Minibinder design against a Desulfovibrionaceae Nif11 domain-containing protein

The target is a Nif11 domain-containing protein from Desulfovibrionaceae.

Target sequence: MSIDDALAYMKRMREDPAFRTQVQALHDGDDQDAAWAFVKEQGYEFNFSEFLQAQQEDMESLTLATPQ

Starting binder sequence: NNNEPMTEEEKKEVFRELKELAKIAEALIRAFRSGSLSTSSLLRIIRYIWSSLLEIVEKYPNIDKKLLKIAQKINSKALKIYLILTQ

In silico complex, binder last:
Amino acid sequence: MSIDDALAYMKRMREDPAFRTQVQALHDGDDQDAAWAFVKEQGYEFNFSEFLQAQQEDMESLTLATPQ
Amino acid sequence: NNNEPMTEEEKKEVFRELKELAKIAEALIRAFRSGSLSTSSLLRIIRYIWSSLLEIVEKYPNIDKKLLKIAQKINSKALKIYLILTQ
């Protein structure tokens, strides 16, 4: 369980369209717990705080690469 | 490691904060759909939502499960838009 797992998840969401489509389809369903259980089954263990931190780190890495 | 559950007063305060964030997430969705805001403006709103959610879960490590699910739903809406904007 770690921020590193959440970062790996974010990288896979960006780089693997089939995985991203599958995860998004699960989140479009009625059971959010099932969606997160699938993510954990794929080997990504993180809590919500770690996920929020990873999301912010991902955004910072992208915005720093953008010309000012 | 404080494992105490949230008080009822804490739950009411966090629920109020989450209701405000839910309104912001709905405004984000409307702005994204209408094309009324730039990508950088949409990303600033997403950053605000994420930072606000993080502040809540850091303040309450044993956050009530119902409140956690509300926070996760707000985050899922923001993340869906974020991934579209940054593909």

All structures and binding effects described here are computed predictions, not experimental measurements.

Round 1 makes the binder substitution R47D, and predicted binding is about level with the template, the best design so far and at this point the starting one. In helix 2, R47 rests against target M59. Aspartate keeps that contact and hydrogen bonds to target Q56, as does binder S51, but the new bonds bring no evident gain. The template stays.

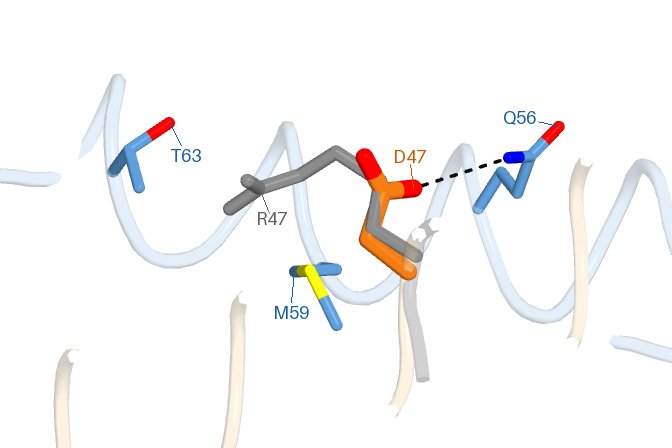
R47D, with the old side chain in gray, the new one in orange and target Q56, M59 and T63 in blue. Only one of the repeated predictions is pictured each time, with dashes for its possible hydrogen bonds; the text counts only contacts that most of the models share.

In round 2, R47Q also ranks about the same and is not kept. Glutamine lies against target M59 just as arginine does. Positive, negative and neutral side chains all serve, so charge seems to matter little here.

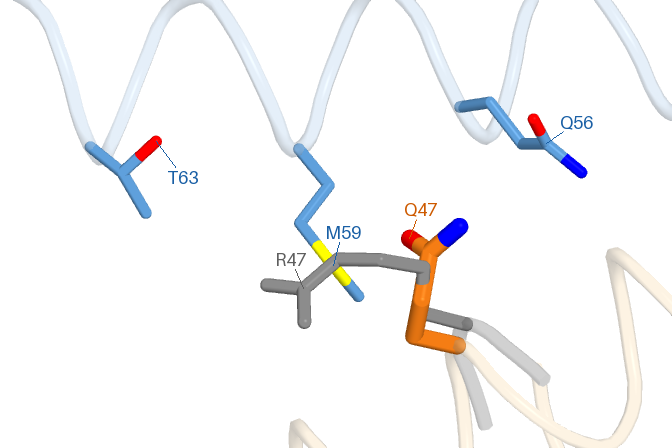
R47Q with target Q56, M59 and T63.

Round 3 tries S76N, which is predicted to strengthen binding. The serine, in helix 3, has no lasting contact with the target, whereas asparagine meets target H27 and hydrogen bonds to both H27 and Q32. Its longer amide side chain can donate and accept hydrogen bonds, and probably reaches polar partners that serine cannot. S76N enters the template.

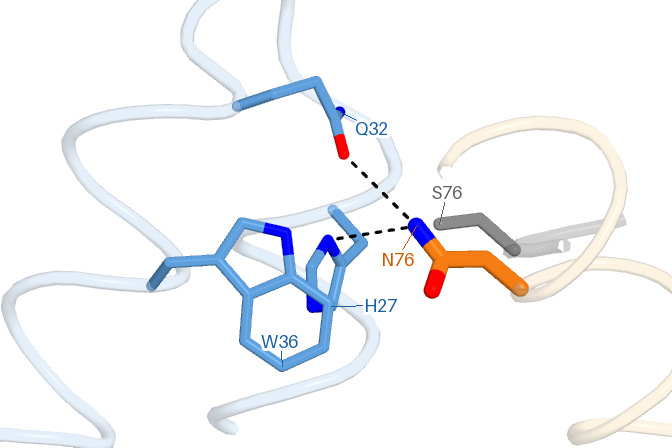
S76N with target H27, Q32 and W36.

With S51K in round 4, predicted binding is essentially unchanged. Serine and lysine both only graze target Q56 from helix 2, so the added length and charge find no use. The template keeps S51.

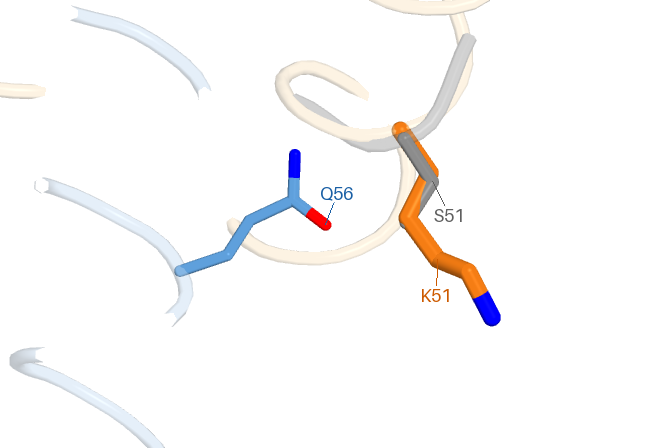
S51K with target Q56.

Round 5 combines L53V/Y82W and underperforms in silico. In helix 2, valine retains leucine's contact with target L52 and adds F48. In helix 3, Y82 touches target M10, D58 and M59, hydrogen bonding to D58 and the M59 backbone. Tryptophan keeps the D58 bond and reaches target L62, but gives up M10 and the backbone bond, while contacts shift elsewhere too. Losing the tyrosine hydroxyl may be costly, though the two substitutions cannot be separated. Both are dropped.

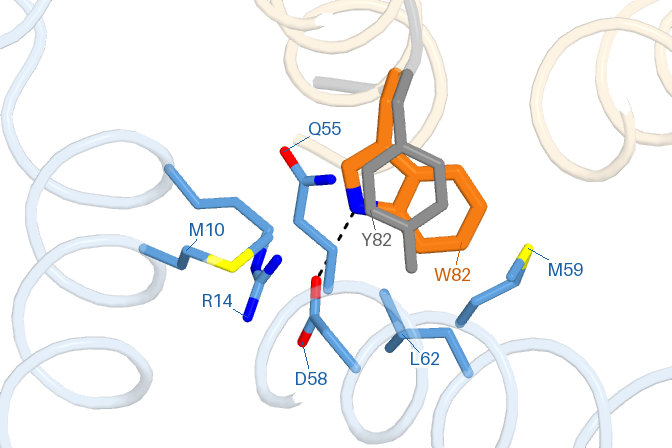
Y82W with target M10, R14, Q55, D58, M59 and L62.

Predicted binding is much weaker with L83A in round 6. The helix 3 leucine sits against target M13, while alanine merely brushes target R20. Despite some new contacts elsewhere, the hydrogen bonds from binder N76 to target Q32 and binder T86 to target R14 also disappear. A bulky nonpolar side chain here likely both covers the methionine and steadies the helix on the target. L83 stays.

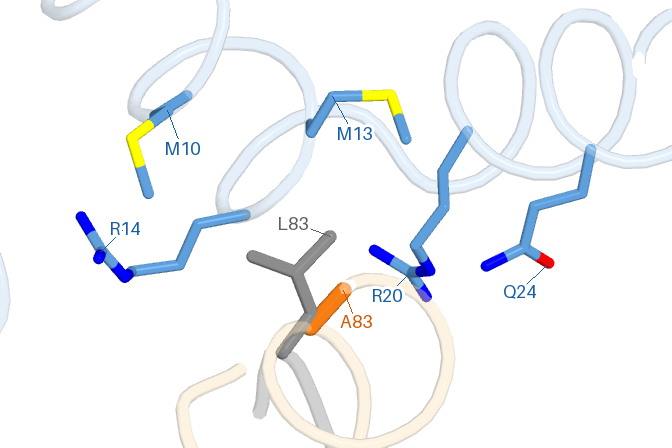
L83A with target M10, M13, R14, R20 and Q24.

Round 7, R47Y/L54F, ranks level with the template and is set aside. Tyrosine adds contact with target Q56 and a hydrogen bond to E60, and binder E58 gains a bond to target S49. Phenylalanine, in helix 2, keeps leucine's contact with target L52 but loses Q53. Either the changes offset one another or neither matters much.

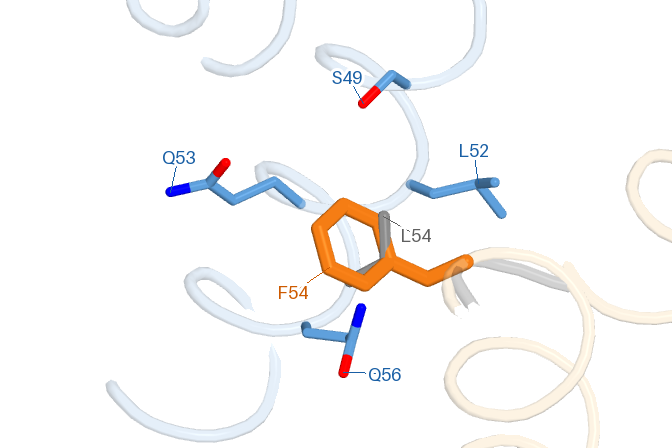
L54F with target S49, L52, Q53 and Q56.

The V57T/T86V pair of round 8 outperforms the template in silico. In helix 2, threonine stays against target F48 but loses valine's contact with S49. At the end of helix 3, valine trades threonine's hydrogen bonds to target R14 for nonpolar contact with that residue, and still touches L62. Binder L83 also gains contact with R14, L54 with target S49, and S51 hydrogen bonds to target Q56. Covering the arginine's hydrocarbon stem may be worth more than exposed hydrogen bonds, but this round cannot divide the credit. Both substitutions join the template.

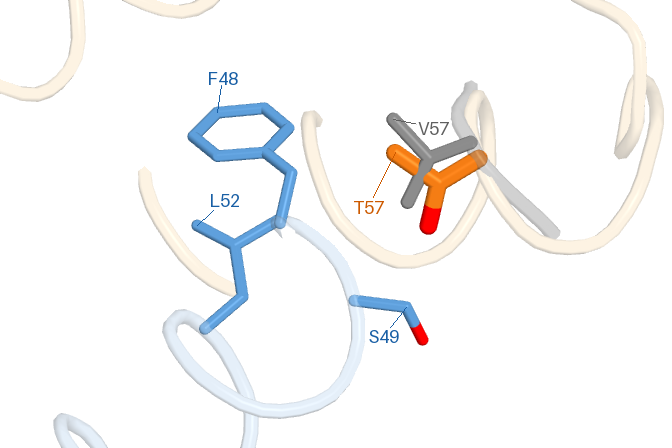
V57T with target F48, S49 and L52.

In round 9, L54F/L83E is predicted to weaken binding and is discarded. Phenylalanine touches only target L52, where leucine also reaches S49 and Q53. Glutamate forms a salt bridge with target R14 but abandons M13 and R20, and binder L79 and Y82 both lose target M10. Since L54F was tolerated in round 7, L83E is the likelier cause: a salt bridge seems a poor exchange for hydrophobic cover of the methionines.

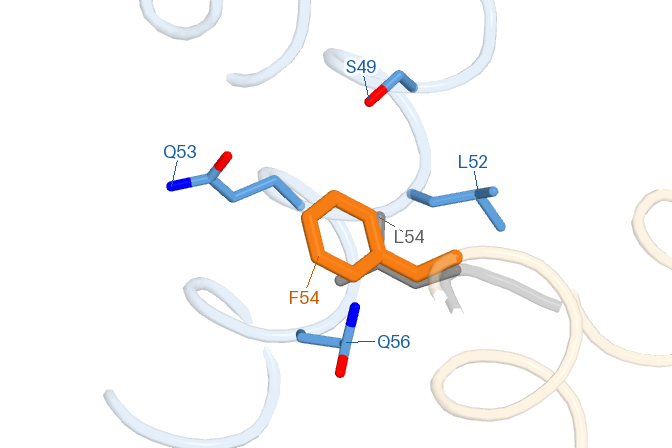
L54F with target S49, L52, Q53 and Q56.

Round 10 tests R47L/N62K, with no appreciable change in predicted binding. Leucine keeps target M59 and adds Q56, while binder position 62, in a loop, makes no persistent target contact as either residue. Position 47 appears no more rewarding for a nonpolar side chain than for a polar one. Neither is adopted.

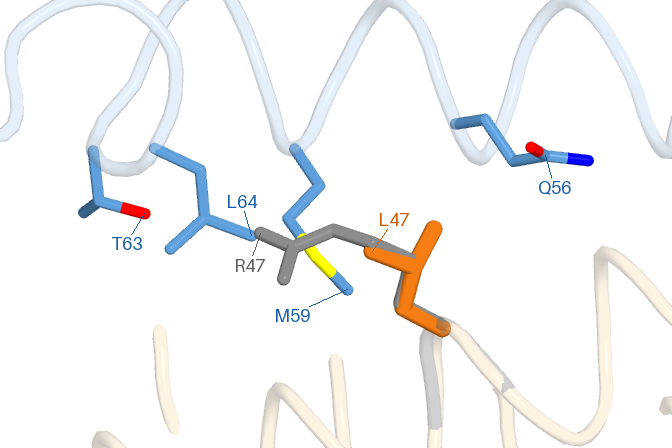
R47L with target Q56, M59, T63 and L64.

W50F/N75S, in round 11, ranks far worse. W50 in helix 2 spans target Q55, Q56 and M59, and the smaller phenylalanine loses Q56. In helix 3, serine preserves asparagine's contact with target F48 and its hydrogen bond to Q55. Binder L54 also loses target S49. These modest changes do not fully explain so large a drop, and either substitution could be responsible. The template retains W50 and N75.

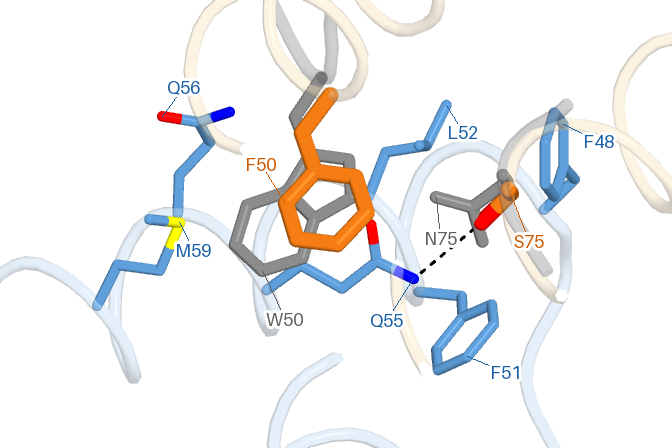
W50F/N75S with target F48, F51, L52, Q55, Q56 and M59.

Round 12 pairs S51K/L54A and performs comparably in silico, so the template stands. Lysine forfeits serine's hydrogen bond to target Q56, and alanine keeps target L52 while losing S49 and Q53. These contacts with the target's polar side chains appear dispensable.

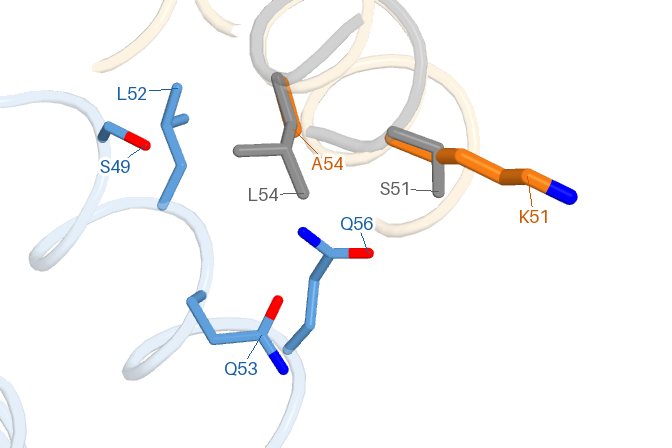
S51K/L54A with target S49, L52, Q53 and Q56.

For Y82A in round 13, predicted binding is weaker. Alanine scarcely reaches target M59, and loses M10 along with the hydrogen bonds to D58 and the M59 backbone. Binder L43, I46 and R47 all lose M59 as well, although V86 picks it up. The tyrosine may therefore hold that methionine in place against helix 2. Y82 is kept.

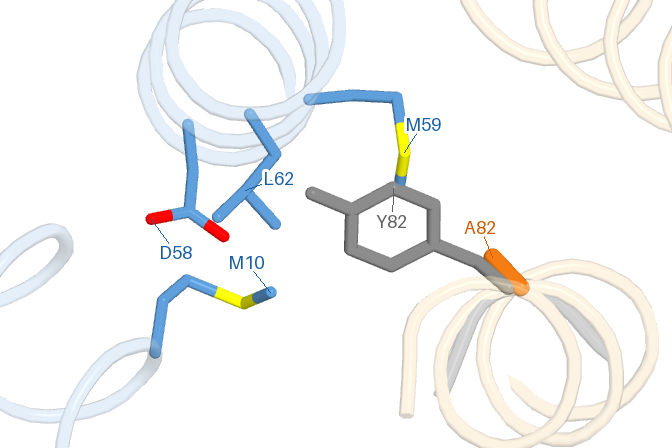
Y82A with target M10, D58, M59 and L62.

Round 14 brings together R47L/S51K, which ranks about even and is not carried forward. Leucine adds contact with target Q56 while lysine loses the hydrogen bond to it, consistent with the tolerance both positions have shown.

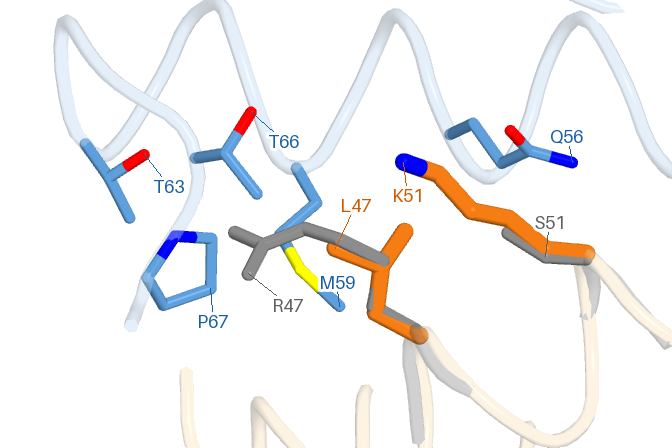
R47L/S51K with target Q56, M59, T63, T66 and P67.

In round 15, R33K/T57V leaves predicted binding much as it is. Binder position 33, in helix 1, does not steadily engage the target with either side chain. Restoring valine at 57 keeps target F48 and recovers S49 with no evident effect, which points to T86V as the likelier source of the round 8 gain. The template is unchanged.

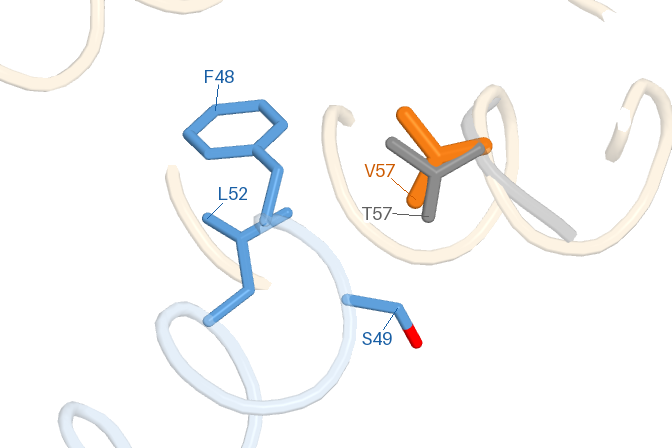
T57V with target F48, S49 and L52.

Y82E ranks worse in round 16 and is rejected. Glutamate makes a salt bridge to target R14 and still touches M59, but loses M10 and tyrosine's hydrogen bonds. Binder L43 and I46 again part from target M59. As with alanine, the missing ring and hydroxyl are the probable cause, and a negative charge near target D58 may add to the cost.

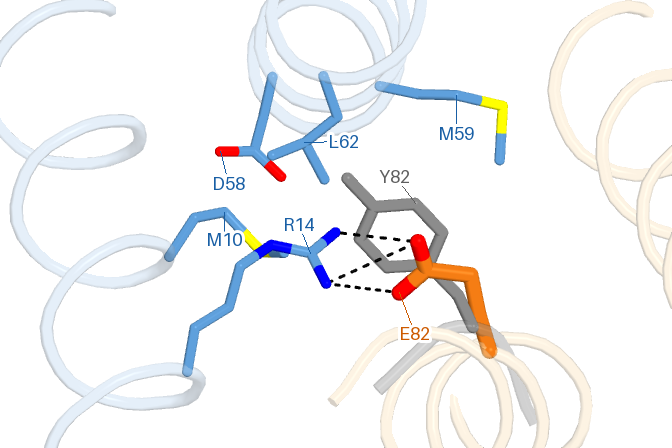
Y82E with target M10, R14, D58, M59 and L62.

Round 17, R47L/T57V, makes little difference in silico and is not kept. Leucine adds target Q56 and valine adds target S49. Once more, valine and the similarly shaped threonine look interchangeable beside target F48.

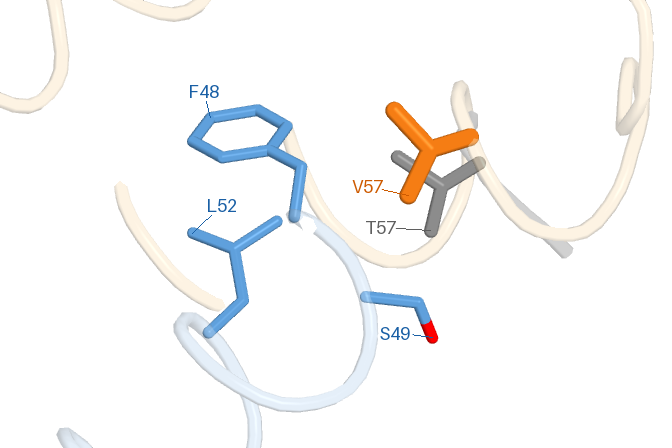
T57V with target F48, S49 and L52.

The best design overall is the round 8 template, V57T/S76N/T86V. It ranks better than the starting binder, and its interface is predicted with confidence.

Final binder sequence: NNNEPMTEEEKKEVFRELKELAKIAEALIRAFRSGSLSTSSLLRIIRYIWSSLLEITEKYPNIDKKLLKIAQKINNKALKIYLILVQ

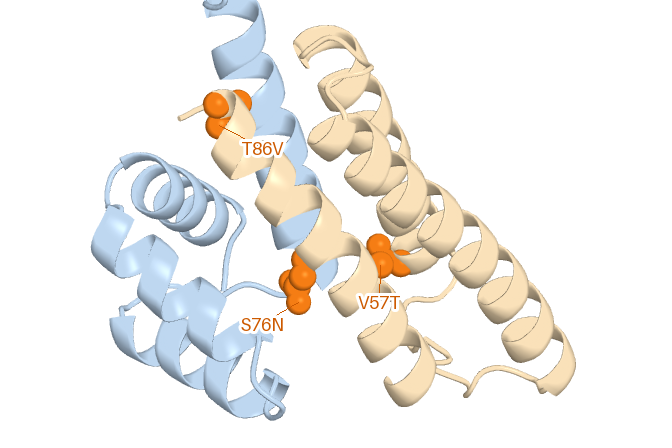
The final complex, with the target in pale blue, the binder in pale orange and side chains that differ from the start as orange spheres.

Against this target, the predictions favor hydrophobic cover supported by well-placed hydrogen bonds, with the clearest preferences on binder helix 3. Position 83 calls for a bulky nonpolar residue such as leucine against target M13, R14 and R20. Position 82 favors tyrosine, which contacts target M10 and M59 and bonds to D58 and the M59 backbone. Asparagine at 76 reaches target Q32, and valine at 86 probably helps by lying against target R14 and L62. Binder W50 and N75, which both meet target Q55, are best preserved, though they were only tested together. Binder L68, A71 and Q72 around target F48, and the salt bridge from K69 to target D33, are part of the modelled interface but untested.

The predictions disfavor shrinking binder 82 or 83 to alanine, or trading their nonpolar contacts for a salt bridge to target R14. Binder positions 47, 51, 54 and 57 appear tolerant of the residues tried, and extra contacts with target Q56 or S49 bring no clear predicted benefit.